Client: The site on my target, a DUF2203 family protein from Ignavibacteria, mixes a glutamate-rich helical face with aliphatic side chains and aromatic loop residues. How does a nanobody cover the greasy parts while accommodating so much charge?

Target: MNEIKNFTIEEANKTLPYVKNIVRDILVTGTISRDLSLDPAKSKQNSLQIEKLAERINSLIEELESIGCYYKDWSFNVGLVDFPAMIDGNKVLLCWRSDEDEVKYYHDYSSGYAGRKLILEELIHSKIL

Starting nanobody: QVQLVESGGGSVQAGGSLRLSCAASGSLSSFKYLAWFRQAPGKGREGVAVIYRGKTHLDAVKGRFTISQDNAKNTLYLQMNSLKPEDTAMYYCAARLVFGDPDSLGLEEGYDYWGQGTQVTVSS

Consultant: The structures and outcomes here all come from calculation, not experiment. Numbering is sequential along each chain. Initially, CDR3 residues L97, V98 and F99 lie along the helical face, with backbone hydrogen bonds from 97 and 99 to target N58. Binder D101 and P102 touch target W74, and R53 in CDR2 forms a salt bridge with target E65.

Client: What happens with Y33R, L58G, L97R and F99L in the binder?

Consultant: Predicted binding is stronger, making this the best design so far. R97 keeps leucine's contacts with target E51, A54 and N58 and adds a salt bridge to E51. L99, like phenylalanine, rests against target N58, I61 and E62. Binder positions 33 and 58 make no lasting contact, but salt bridges appear from R53 to target E62 and from D101 to target K72. Charge pairing plausibly helps, though no single swap can be credited.

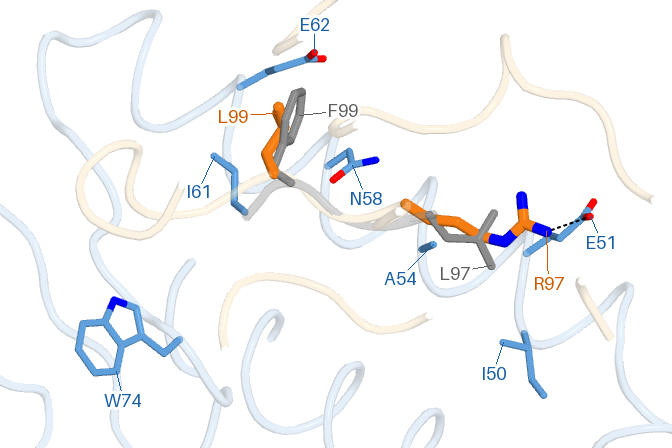
F99L and L97R near target E51, A54, N58, I61 and E62, with old side chains gray, new ones orange and target residues blue. Only one of the repeated predictions is pictured each time, with dashes for its possible hydrogen bonds; some don't hold up in repeat predictions, and the text doesn't count them.

Client: Building on that, what about K32Q, R53E and L99N?

Consultant: A large predicted loss, with no reliable placement of the nanobody. K32 in CDR1 had touched target N58. Glutamate at 53 probably repels target E62 and E65, arginine's former partners, while asparagine offers target I61 less hydrophobic surface.

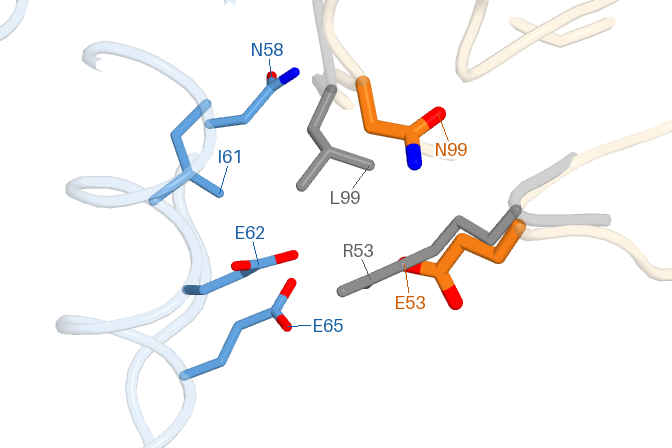
L99N and R53E overlaid on the earlier pose, beside target N58, I61, E62 and E65.

Client: And R53K with L99P?

Consultant: The calculation strongly disfavors the pair, and the binding mode is uncertain. Lysine preserves the charge, but proline lacks a backbone NH and restricts the loop, which may disrupt the hydrogen bond to target N58.

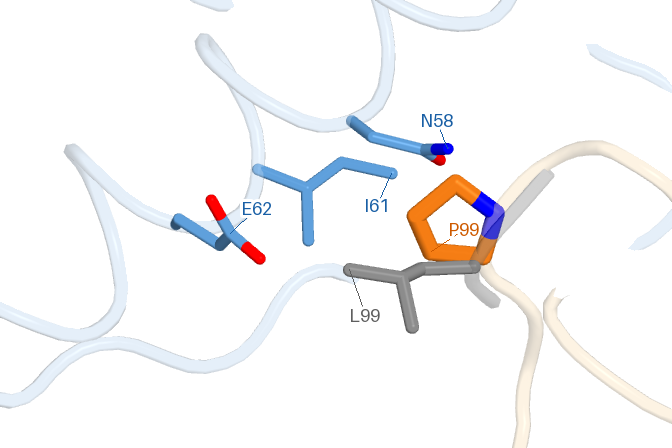
L99P overlaid on the earlier pose, beside target N58, I61 and E62.

Client: What does L99R do alone?

Consultant: Predicted binding is much weaker, and no dependable pose emerges. Despite the nearby glutamates, leucine's place against target I61 seems to need nonpolar packing more than positive charge.

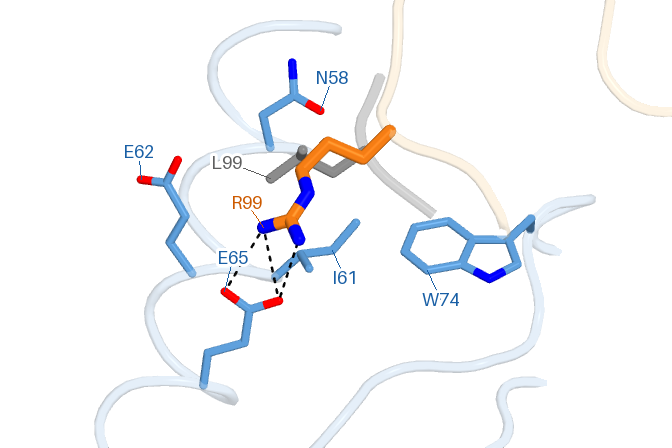
L99R with target N58, I61, E62, E65 and W74.

Client: How about D101N?

Consultant: It gives a predicted loss. Asparagine still touches target W74 but gives up the salt bridge to target K72, and binder S104 loses contact with W74. The similar shapes suggest that the charge matters here. A new bridge from binder K32 to target E62 apparently does not compensate.

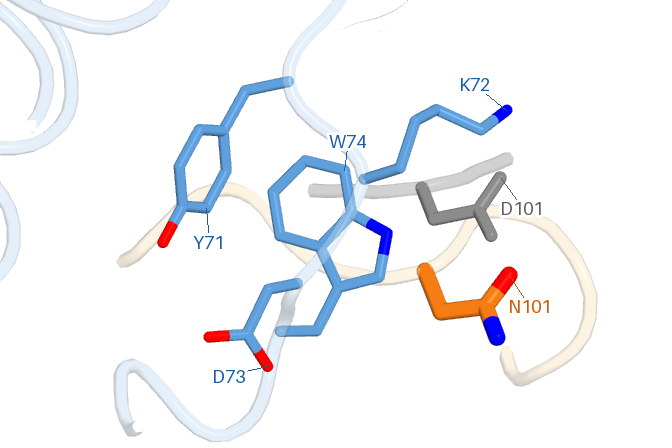
D101N beside target Y71, K72, D73 and W74.

Client: And S104V, also in CDR3?

Consultant: A predicted gain, so this candidate becomes the best design so far. Both side chains touch target W74, and valine's methyl groups probably suit the indole ring better than serine's hydroxyl does.

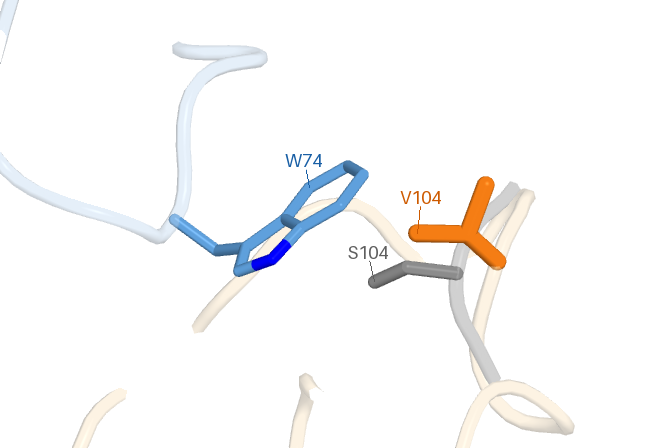
S104V beside target W74.

Client: What if L99F restores the starting residue?

Consultant: Predicted binding is weaker, so leucine stays. Phenylalanine keeps its contacts and also reaches target W74. However, binder R53 loses its bridge to target E62, binder R96 loses a hydrogen bond to the W74 backbone, and D101 shifts its packing from target K72 to W74. The larger ring may unsettle its neighbors.

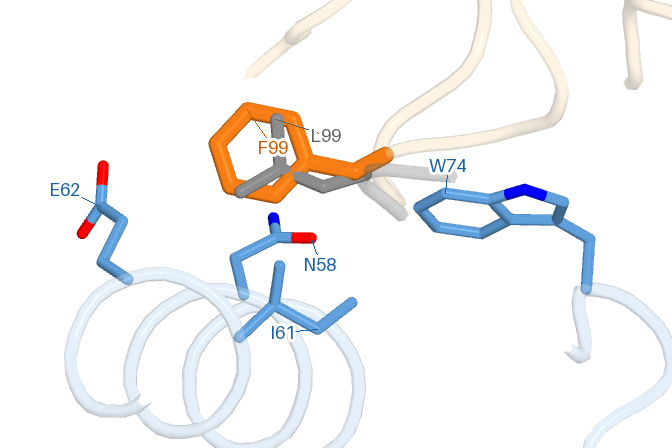
L99F among target N58, I61, E62 and W74.

Client: How do R33T, G58A, R96K and L99Y fare?

Consultant: This candidate is disfavored. Tyrosine adds a hydrogen bond to target E62, but binder R53 loses its bridge there. K96 does not keep arginine's bond to the target W74 backbone, and V104 leaves that residue too. Binder positions 33 and 58 remain out of steady contact. The new bond seems not to repay the losses.

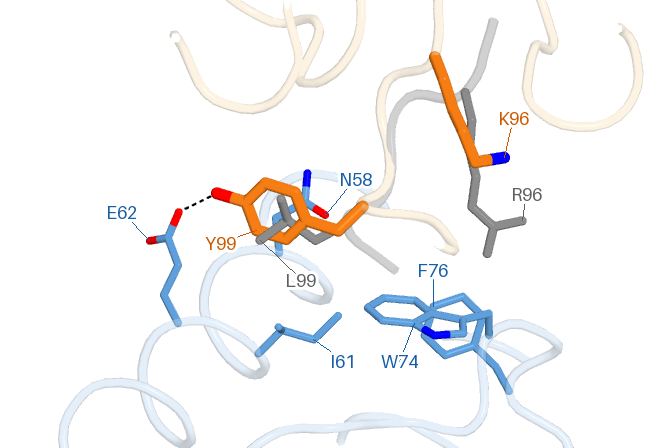
L99Y and R96K with target N58, I61, E62, W74 and F76.

Client: What about L99V with L107R?

Consultant: The predicted loss is large. Valine keeps the backbone bond to target N58 and touches W74, but no longer reaches I61 or E62, and binder V98 loses target I57. L107 had only grazed W74, and arginine finds no steady partner. Valine may be too short, though its effect is not isolated.

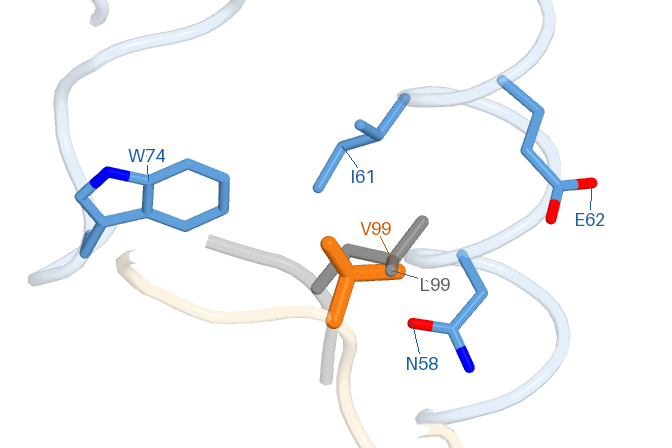
L99V with target N58, I61, E62 and W74.

Client: Suppose the swaps are R97L, V98A, D101Q and D103E?

Consultant: Predicted binding is far weaker, without a trustworthy pose. The swaps remove the charges pairing R97 with target E51 and D101 with target K72, and shrink the valine that met target A54 and I57. D103, also paired with K72, becomes longer. Any of these could contribute.

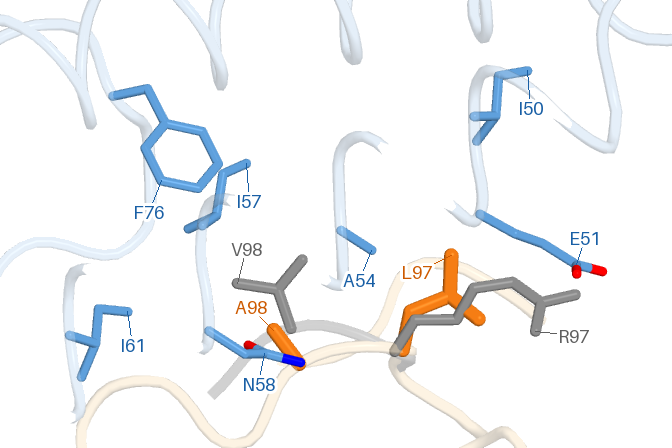
V98A and R97L overlaid on the earlier pose, near target E51, A54, I57 and F76.

Client: And R97L, D101G and V104G?

Consultant: These are strongly disfavored, and the complex is left uncertain. The side chains that met target E51, K72 and W74 are all replaced, and the glycines may also make CDR3 too flexible.

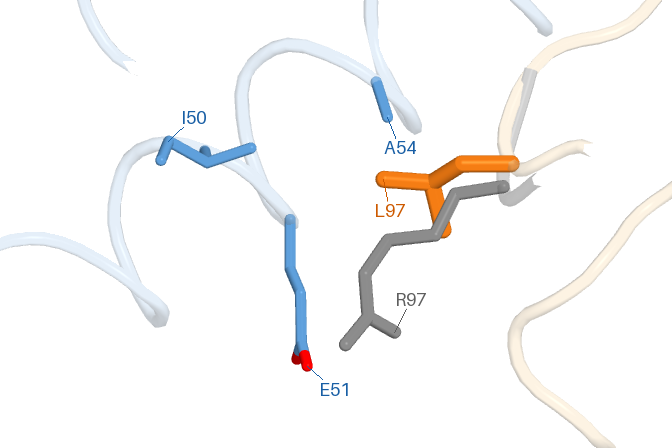
R97L with target I50, E51 and A54.

Client: What comes of L99S with D101T?

Consultant: A large predicted loss, with no convincing bound arrangement. Serine probably cannot cover target I61 as leucine does, and threonine has no charge to offer target K72.

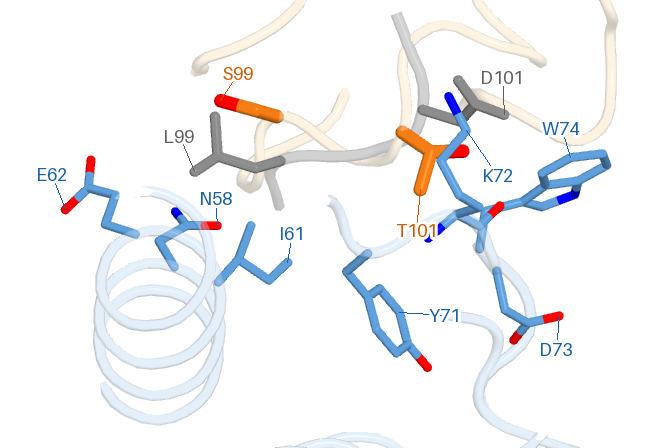
L99S and D101T overlaid on the earlier pose, near target N58, I61, E62, K72 and W74.

Client: How about H57Q, L99F and G110A?

Consultant: The calculation favors this candidate, which becomes the best design so far. F99 keeps leucine's contacts with target N58, I61 and E62, while binder K32 loosens from N58. Binder positions 57 in CDR2 and 110 in CDR3 have no steady target contact before or after. Since L99F alone is disfavored, its companions may alter the loops' shape, but the contacts do not explain the gain.

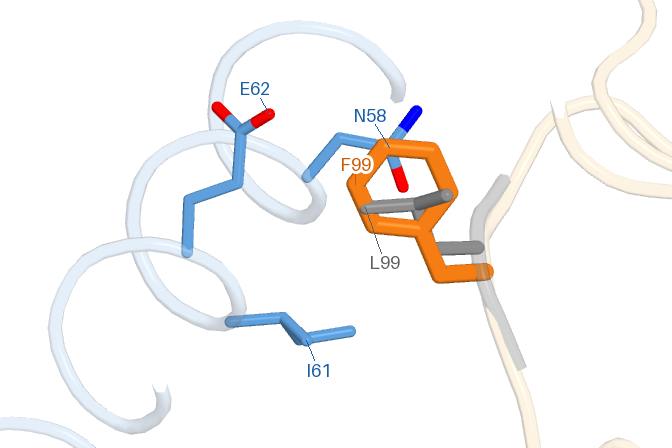
L99F beside target N58, I61 and E62.

Client: From there, what do S30W, K32Q and V98L do?

Consultant: They make predicted binding much weaker and the placement unreliable. S30 and K32 had only brushed target E51 and N58, respectively, while V98 sat against target A54. Tryptophan and leucine may be too bulky for those spaces.

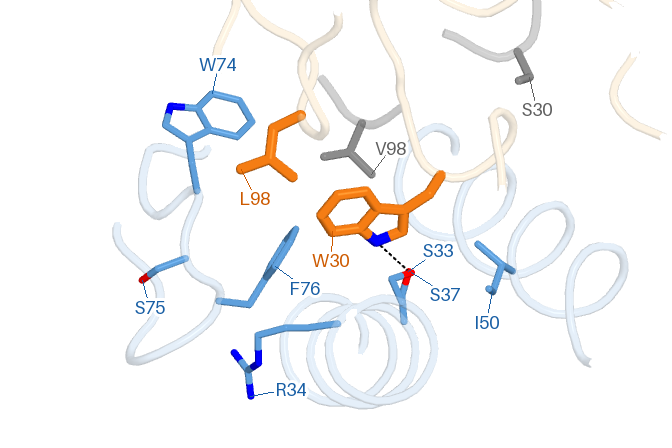
V98L and S30W with target residues including R34, I50, W74 and F76.

Client: And S27R with V104S?

Consultant: Predicted binding is stronger, and both swaps are kept. In CDR1, S27 had no steady partner, whereas arginine bridges to target E51 and E55. Position 104 is by now out of steady contact as either residue, so the new charge pairing is the likelier cause.

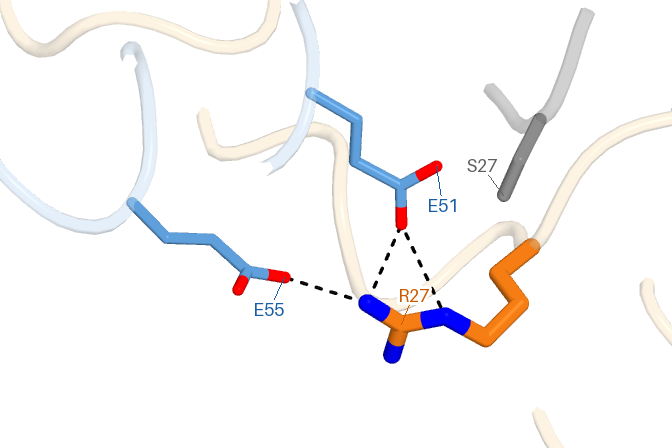
S27R beside target E51 and E55.

Client: Which design is best overall?

Consultant: That last candidate, with a confidently modelled interface and a large predicted gain over the start. It carries S27R, Y33R, H57Q, L58G, L97R and G110A, while F99 and S104 are back as they began.

Final nanobody: QVQLVESGGGSVQAGGSLRLSCAASGRLSSFKRLAWFRQAPGKGREGVAVIYRGKTQGDAVKGRFTISQDNAKNTLYLQMNSLKPEDTAMYYCAARRVFGDPDSLGLEEAYDYWGQGTQVTVSS

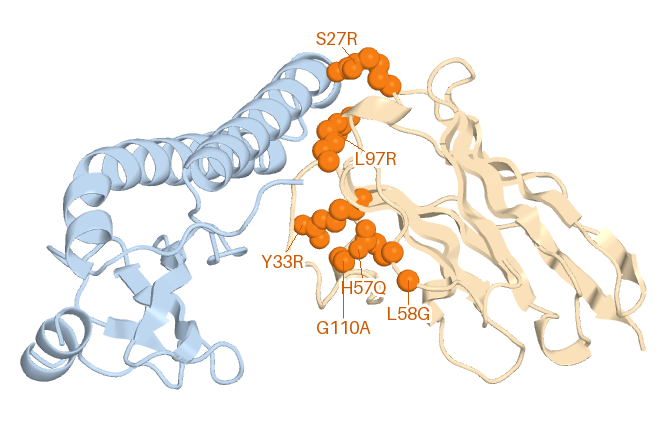
The final complex, with the target pale blue, the binder pale orange and side chains that differ from the start as orange spheres.

Client: So what does this target want from a binder?

Consultant: The predictions favor a hydrophobic center flanked by arginines. Binder R27 pairs with target E51 and E55, and R53 with target E62 and E65. Between them, the backbone at 97 and 99 hydrogen-bonds to target N58. R97 lies against target E51 and A54, though its salt bridge is absent from the final model. Compact V98 meets target A54 and F76, and position 99 covers target I61 with leucine or phenylalanine, depending on the surrounding sequence. Aspartate is favored over asparagine at 101, where it pairs with target K72 in earlier designs and rests on W74 in the final one.

The calculation disfavors arginine at 99, along with candidates that put small, polar or proline residues there. On the less direct evidence of combined swaps, it also argues against an acid at 53, extra bulk at 30 and 98, and removing the charges at 97 and 101 together.